Q: The target is a DUF192 domain-containing protein, possibly just one domain of it: MRKDSLKLFLILFLLACSTDNPKDKESKKIFHIKATCKGNILYLEVAETPEEIKKGLMFRESLPESTGMLFVFPGEDYLSFWMRNTYIPLSIAFLDSQGIIVDIQKMRPLDEKPHTSRKKASLAIETNEGWFQHHHIEIGDTFKIPGYTLIQN

The starting design is a 75-residue minibinder: MSEKEKEIRRDLEFLLEVAKVMKELGVEKLYFRGLMTEDGLVIDAMKKLSIKEVIEKFKEQGVSEENIKFLEENL

A model of the two together, with the target as the first chain:
């Protein structure tokens, strides 16, 4: 059963705007998926539309402990991030499509210099600064993110 | 220079810094999450873009000749 096939019903009031397209309204995207790494749980909001990725964690004043945001890109390549309008001290982990962490960086509030991944990635996780270090999560460790990391056999 | 043009200059300076990193990495295109336009052309994170493509999008969006020259002279 494919949830995507029913997303169009919610579009316009008069159009039935049925299923939430993967681009569900911003307010409807405030829910978390459960990601795990080395037995640690991180609850992630998902940014996978251009509008969600553009906004990211801008304008927020805090994140609850062990929460963050997953950024989903359509392919695997270098990613360049900034902290414009972002007040929360963050750490970012860049992941390949298998969920392997290929790079981790700290990002200071309002720092507009580019934070560019040093390896190719298709996913990025932002969370509170120091969260990865506190949980002993390092480059080479694997996040399991249901629906977003490839199934390895 | 208007306040809007000053904000545009900040976006150009960010692009110059990304271009430096791209040269260091030896890459021609990457995903830009850090440019903010209302039309989505430059900040369309769903497309990989080169610096040349970003410049062309800025020209199409009406970025002044002075600002384009600044960018091109500092690449």
């Amino acid at each position: 059963m494919r949830k995507d096939s029913l997303k169009l019903f919610l579009i316009l009031f008069l159009l039935a705007c049925s299923t939430d397209n993967p681009k569900d309204k911003e307010s409807k995207k405030i829910f978390h998926i459960k990601a795990t790494c080395k037995g640690n749980i991180l609850y992630l909001e998902v940014a996978e539309t251009p509008e969600e990725i553009k906004k990211g964690l801008m304008f927020r004043e805090s994140l609850p402990e062990s929460t963050g945001m997953l950024f989903v890109f359509p392919g695997e390549d270098y990613l360049s991030f900034w902290m414009r309008n972002t007040y929360i001290p963050l750490s970012i982990a860049f992941l390949d499509s298998q969920g392997i962490i290929v790079d981790i960086q700290k990002m200071r509030p309002l720092d507009e210099k580019p934070h560019t991944s040093r390896k190719k990635a298709s996913l990025a996780i932002e969370t509170n600064e120091g969260w990865f270090q506190h949980h002993h999560i390092e480059i080479g460790d694997t996040f399991k993110i249901p629906g977003y990391t490839l199934i390895q056999n | 220079m208007s306040e809007k043009e000053k904000e545009i200059r900040r976006d150009l300076e960010f692009l110059l810094e990304v271009a430096k990193v791209m040269k260091e990495l030896g890459v021609e295109k990457l995903y830009f999450r850090g440019l903010m336009t209302e039309d989505g052309l430059v900040i369309d994170a769903m497309k990989k873009l080169s610096i040349k493509e970003v410049i062309e999008k800025f020209k199409e969006q009406g970025v002044s000749e002075e600002n384009i020259k600044f960018l091109e002279e500092n690449l």

Where do they meet?

A: The binder's first helix runs past target Trp82, Arg84 and Pro114. Its first strand pairs with the backbone of target Tyr78 and Ser80, and its loops reach target Pro50, Ile53 and Pro74. These structures and every effect on binding are computed, not measured.

Q: Describe the binding consequence of binder mutations Glu17Arg and Met46Arg.

A: None, as predicted. In the first helix, Arg17 rests against target Pro114 as glutamate does. Loop residue Arg46 keeps methionine's contacts with target Pro50 and Pro74 and adds Ile53. Arginine's long carbon stem can plausibly stand in for both side chains. The starting design remains the current lead.

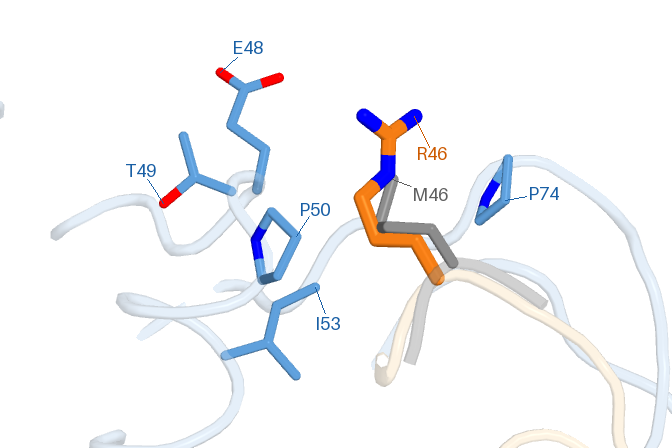
Binder Met46Arg near target Pro50, Ile53 and Pro74, with the old side chain gray, the new one orange and target residues blue. Here and below, any dashes link polar atoms that lie close in one sampled model; only those that persist from model to model count as bonds in the text.

Q: What is the expected binding outcome of Asp44Phe?

A: Probably diminished binding, so it is dropped. Loop residue Asp44 only grazes target Pro50, and the variant cannot be placed reliably on the target, so the contacts do not explain the decline.

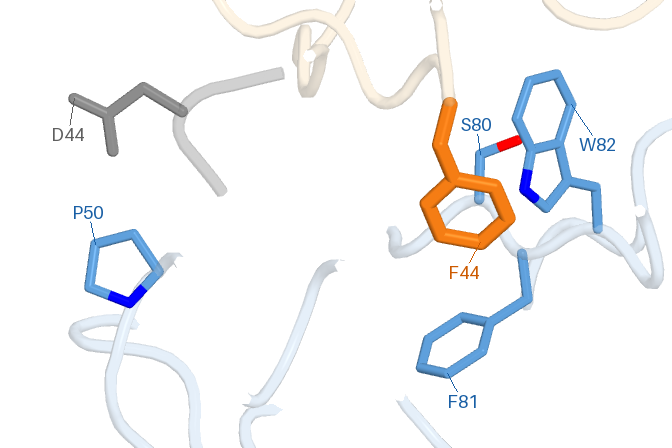
Binder Asp44Phe overlaid on the earlier pose, with target Pro50, Ser80, Phe81 and Trp82.

Q: Are Glu7Met and Ala45Pro together expected to increase affinity?

A: Yes, a large increase is expected, and this variant becomes the current lead. Loop residue Ala45 touches only target Ile53, whereas Pro45 also meets Pro50 and Lys54. In the first helix, Met7 brushes target Arg84, where Glu7 has no steady contact. Proline may cover the target helix better while stiffening the loop, but neither mutation is tested alone.

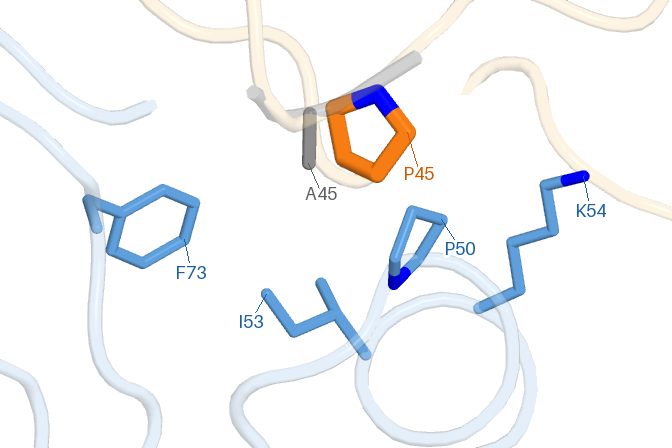
Binder Ala45Pro with target Pro50, Ile53, Lys54 and Phe73.

Q: Would the variant with Glu24Ala and Leu30Asp be a stronger or a weaker candidate?

A: Much weaker, the prediction suggests. Helix position 24 loses its salt bridge to target Arg118, and strand position 30 loses its packing against target Tyr78 and Ser80. The pose shifts, and binder Tyr31 parts from target Phe73, Pro74 and Gly75. A charge probably suits leucine's spot poorly, though either mutation could be responsible.

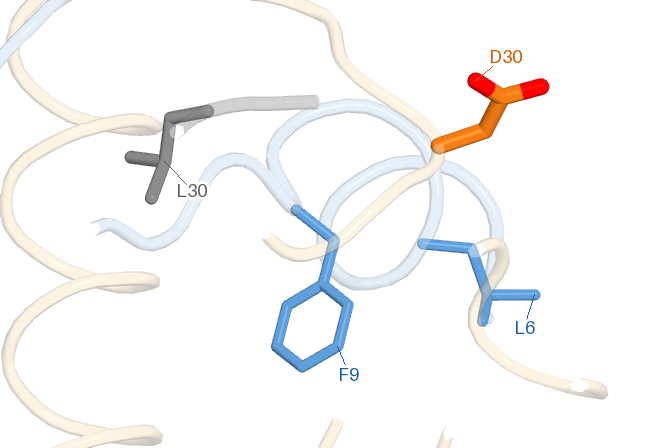
Binder Leu30Asp, with the old binder overlaid on the new pose and target Leu6 and Phe9 drawn.

Q: Give me a call on Gly34Tyr with Pro45Tyr: keep, cut, or indifferent?

A: Cut; predicted binding worsens sharply. In the current lead's loops, Gly34 lightly touches target Ser80 and Trp82, and Pro45 lies against target Pro50, Ile53 and Lys54. The variant has no dependable pose, so crowding by the bulky rings is only a guess.

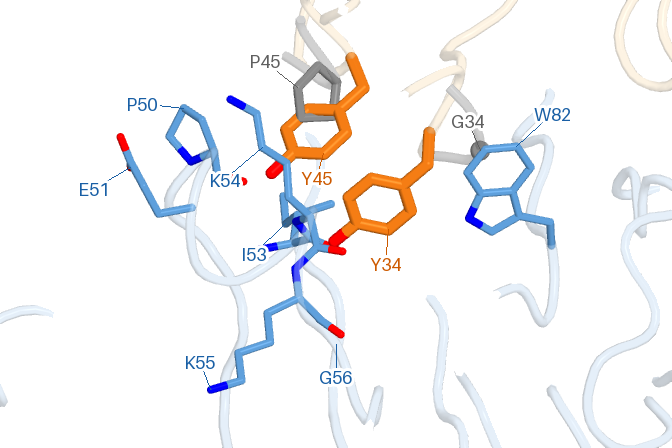
Binder Pro45Tyr and Gly34Tyr overlaid on the earlier pose, with target Pro50, Ile53, Lys54 and Trp82.

Q: What follows from Met7Glu with Arg33Lys?

A: Decline, and a large one in the prediction. Loop residue Arg33 hydrogen-bonds to the backbone of target Ile53, Lys54, Lys55 and Trp82. Lys33 keeps the main-chain bond to target Ser80 and much of the packing, but loses those other bonds. Binder Leu25 also leaves target Arg118. Glu7 gains a salt bridge to target Arg84, apparently too little to compensate.

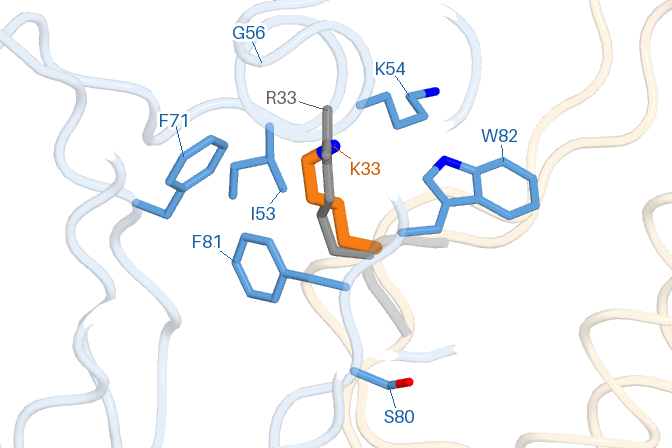
Binder Arg33Lys with target Ile53, Lys54, Phe71, Ser80, Phe81 and Trp82.

Q: What outcome is expected from Leu25Tyr with Lys29Arg?

A: Probably greatly diminished binding. Tyr25 keeps the helix's contacts with target Tyr78 and Arg118, and loop position 29 still just skims target Asp77. However, binder Glu24 loses its salt bridge to target Arg118, and binder Leu30 loses target Ser80. The larger ring may unsettle its neighbours, though its effect is not isolated.

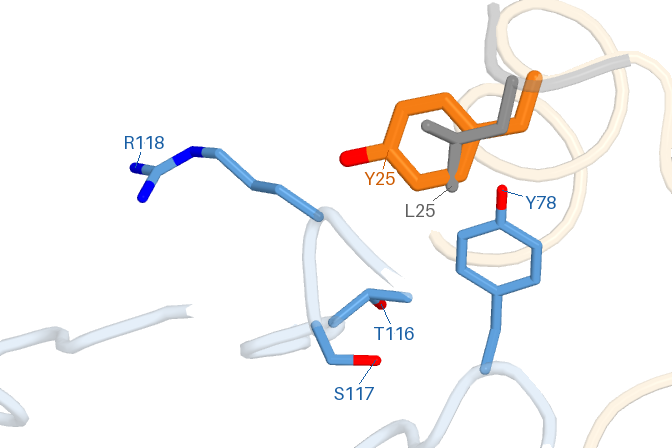
Binder Leu25Tyr with target Tyr78, Thr116, Ser117 and Arg118.

Q: Is Met7Asn with Arg33Lys expected to raise affinity?

A: No; a large decrease is expected. Asn7 gives up methionine's faint touch on target Arg84. Lys33 again lacks arginine's side-chain hydrogen bonds, and here loses target Phe71 and Phe73 too. A large decline with either replacement at position 7 points toward the shared lysine.

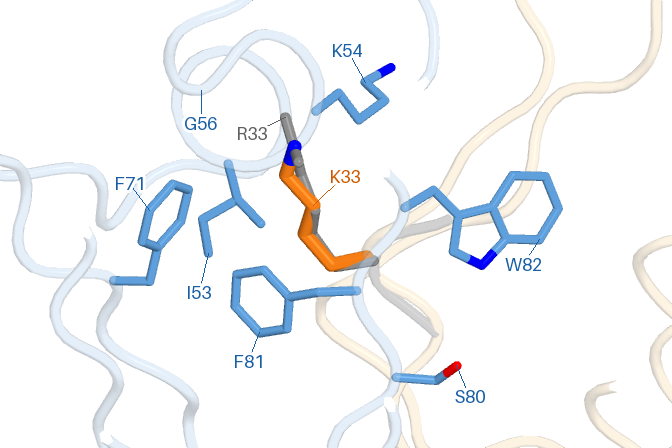
Binder Arg33Lys with target Ile53, Lys54, Gly56, Phe71, Phe81 and Trp82.

Q: Would Leu25Ile with Met46Asn make a stronger or a weaker candidate?

A: Far weaker, as modelled. Ile25 retains target Tyr78 but not Arg118, and the short, polar Asn46 loses methionine's contacts with target Pro50 and Pro74. The binder also sits differently. Thinner packing at two separate parts of the site is a plausible cause.

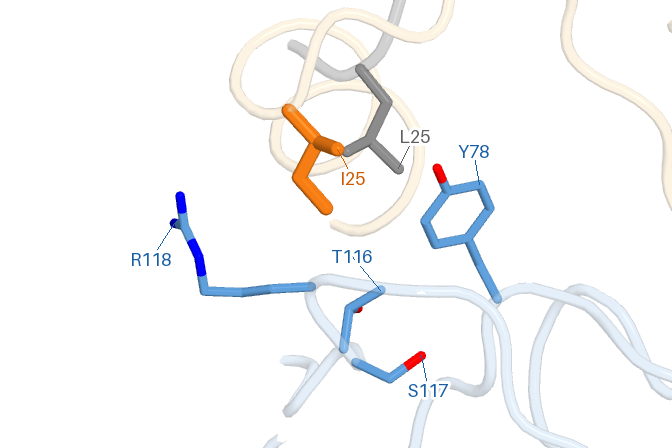
Binder Leu25Ile, with the old binder overlaid on the new pose and target Tyr78, Thr116 and Arg118 drawn.

Q: Keep, cut, or indifferent on Tyr31Met with Arg33Tyr?

A: Cut; computed binding worsens greatly. Strand residue Tyr31 nestles among target Phe73, Pro74, Gly75, Asp77 and Leu79, hydrogen-bonds to the Gly75 backbone, and pairs its main chain with Tyr78 and Ser80. Met31 merely grazes Asp77. Tyr33 touches target Pro50, Ile53, Phe73 and Pro74 but makes none of arginine's hydrogen bonds. The pose shifts, probably because two anchors go at once.

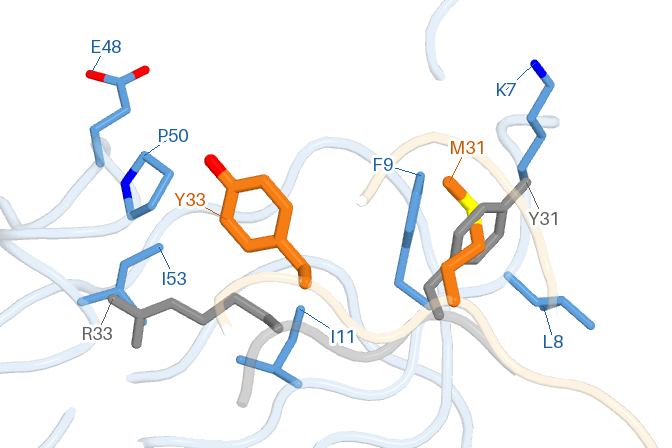
Binder Arg33Tyr and Tyr31Met, with the old binder overlaid on the new pose and target Phe9, Glu48, Pro50 and Ile53 drawn.

Q: What verdict describes the consequence of Val21Ile with Leu75Ile?

A: Improvement, by prediction, and both mutations enter the current lead. In the first helix, Ile21 keeps valine's contact with target Thr116 and also reaches Pro114, although binder Leu25 loses target Arg118. Position 75, at the binder's end, has no steady target contact either way. The extra carbon at 21 is the likelier explanation, but the pair is never separated.

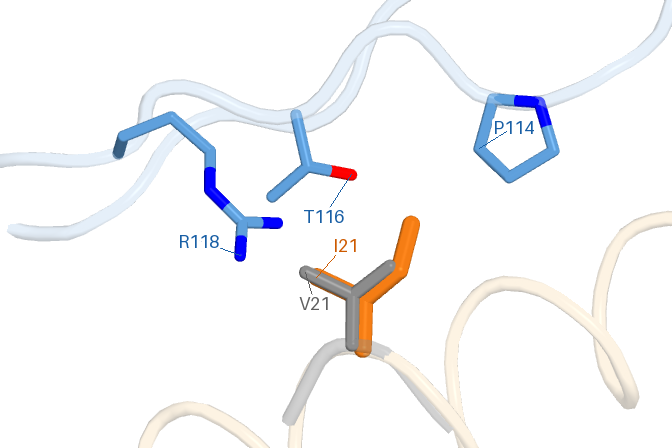
Binder Val21Ile with target Pro114, Thr116 and Arg118.

Q: What is the expected outcome of Arg33Lys alone?

A: Probably much diminished binding. Lysine preserves the positive charge, the main-chain bond to target Ser80 and the packing against Ile53, Phe71 and Phe81. It loses target Phe73 and the hydrogen bonds to the backbone of Ile53, Lys54, Lys55 and Trp82. Charge alone therefore seems insufficient: arginine's flat guanidinium group can donate to several backbone carbonyls across a span that lysine's single amine cannot cover.

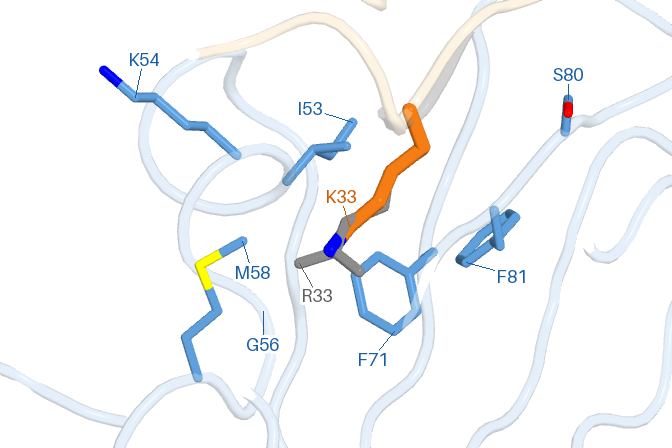
Binder Arg33Lys with target Ile53, Lys54, Met58, Phe71, Ser80 and Phe81.

Q: Is Val27Thr expected to increase affinity?

A: Yes, an increase is expected, and this variant becomes the current lead. Both loop residues lie against target Tyr78. Elsewhere, binder Met7 settles onto target Arg84 and binder Leu25 regains target Arg118, while binder Pro45 loses target Lys54. Threonine keeps valine's shape and shows no new hydrogen bond to the target, so the local contacts do not explain the gain.

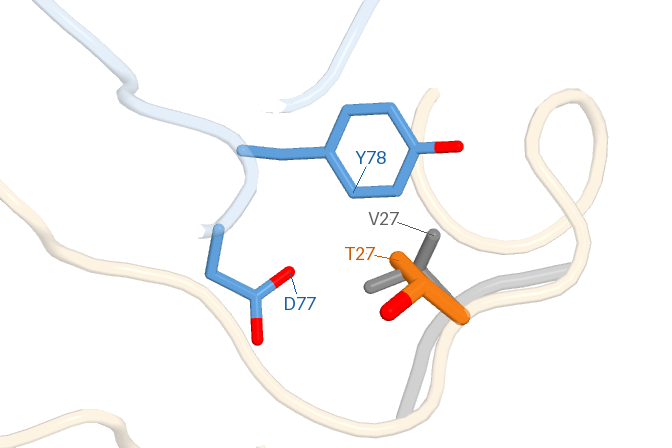
Binder Val27Thr with target Asp77 and Tyr78.

Q: Is the variant with Leu30Thr and Met36Asp a stronger or a weaker candidate?

A: Much weaker, it seems from the model. Thr30 still touches target Tyr78 and hydrogen-bonds to its backbone, while a hydrogen bond to target Ser80 replaces leucine's packing there. Loop residue Asp36 adds a salt bridge to target Lys54, which Met36 simply touches, and binder Thr37 loses target Arg84. The new polar bonds may not repay the cost of stripping water from those groups.

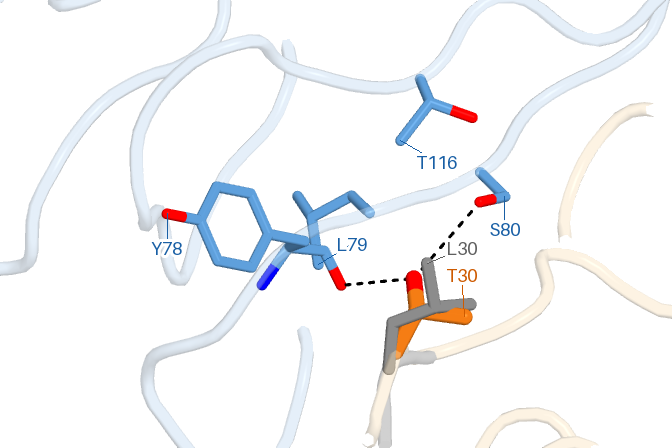
Binder Leu30Thr with target Tyr78, Leu79, Ser80 and Thr116.

Q: What is the call on Arg10Ala with Pro45Arg: keep, cut, or indifferent?

A: Cut; predicted binding falls steeply. Helix residue Arg10 forms a salt bridge with target Glu112, despite lying near the positive target Arg84. Ala10 scarcely reaches either. Arg45 keeps target Ile53 but trades Pro50 for Lys54, a like charge. The lost bridge, the lost proline ring or both could be responsible.

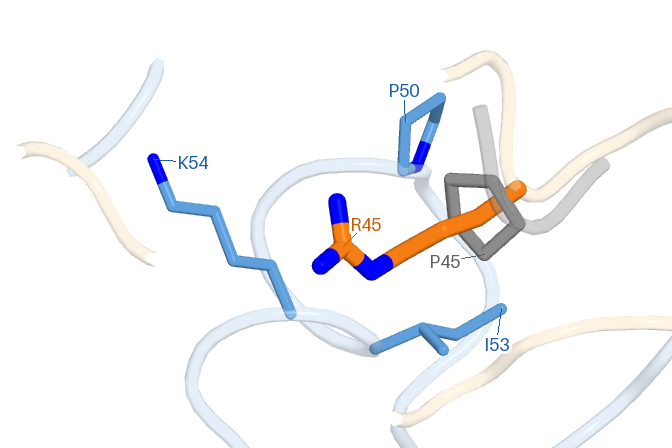
Binder Pro45Arg with target Pro50, Ile53 and Lys54.

Q: Sum up Arg10Glu with Met36Tyr.

A: Decline, as computed. Glu10 reverses arginine's situation, bridging to target Arg84 while facing a like charge in Glu112. Tyr36 touches target Lys54 as methionine does, and binder Phe14 gains target Phe81. Either charge at position 10 meets both attraction and repulsion, so the contacts do not settle which mutation hurts.

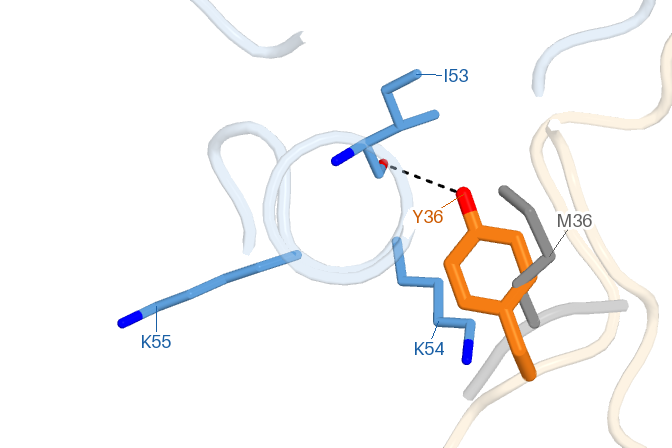
Binder Met36Tyr with target Ile53, Lys54 and Lys55.

Q: What binding outcome is expected for Leu30Thr by itself?

A: Probably a severe loss. Thr30 again hydrogen-bonds to target Ser80 and the Tyr78 backbone, and binder Pro45 regains target Lys54. This mutation thus suffices for a large predicted decline without Asp36. Together with the Asp30 variant, it suggests that leucine's nonpolar bulk matters more here than polar bonding.

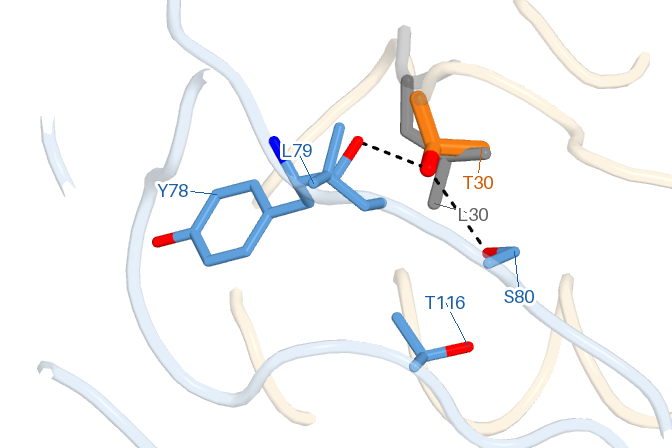
Binder Leu30Thr beside target Tyr78, Leu79, Ser80 and Thr116.

Q: Are Leu25Lys and Met46Arg expected to increase affinity?

A: No; a decrease is expected. Lys25 stays against target Tyr78 and swaps packing on Arg118 for a hydrogen bond to its backbone. As in the Tyr25 variant, binder Glu24 loses its bridge to target Arg118 and binder Leu30 loses target Ser80. Arg46 again adds target Ile53 to Pro50 and Pro74. Since Arg46 appears tolerated alongside Arg17, suspicion falls on Lys25.

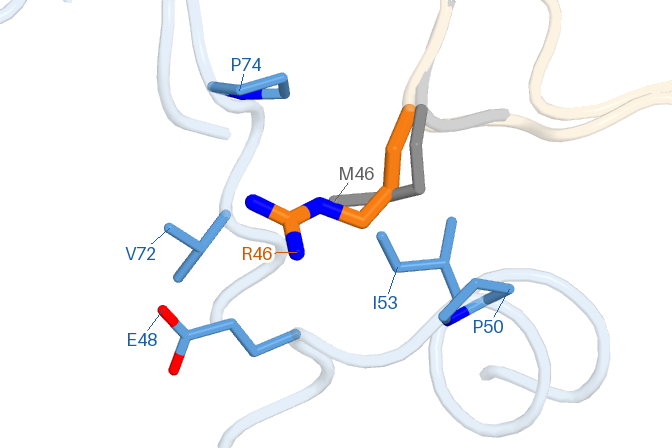
Binder Met46Arg with target Glu48, Pro50, Ile53, Val72 and Pro74.

Q: Which design is best overall?

A: The one carrying Glu7Met, Val21Ile, Val27Thr, Ala45Pro and Leu75Ile. It is predicted to bind far better than the start, with a confidently modelled interface.

Its sequence is: MSEKEKMIRRDLEFLLEVAKIMKELGTEKLYFRGLMTEDGLVIDPMKKLSIKEVIEKFKEQGVSEENIKFLEENI

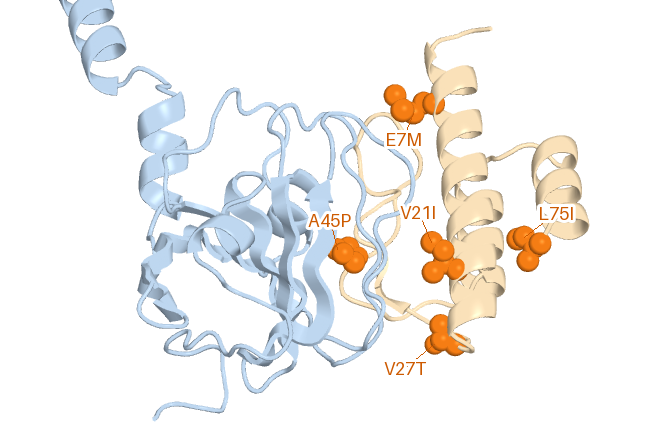
The final complex, with the target pale blue, the binder pale orange and side chains that differ from the start as orange spheres.

Q: What does this target want from a binder?

A: The predictions favor arginine at binder position 33, bonding to the target backbone, and leucine at 30, against target Tyr78 and Ser80. Single mutations support both, as well as threonine over valine at 27.

With less certainty, because the mutations come in pairs, they favor Tyr31 on the paired strand, Gly34 in the following loop, and nonpolar packing around them: Ile21 on target Pro114 and Thr116, Leu25 on target Tyr78 and Arg118, and Pro45 on target Pro50 and Ile53. Binder position 46 seems to suit a long side chain spanning target Pro50 and Pro74. The best design also keeps salt bridges from its Arg10, Asp11, Glu24 and Lys48 to target Glu112, Arg84, Arg118 and Asp77, respectively.

The predictions argue against lysine at binder position 33, small polar residues at 30, phenylalanine at 44, and tyrosines at 34 and 45 together. They also discourage trading snug nonpolar packing for an extra hydrogen bond.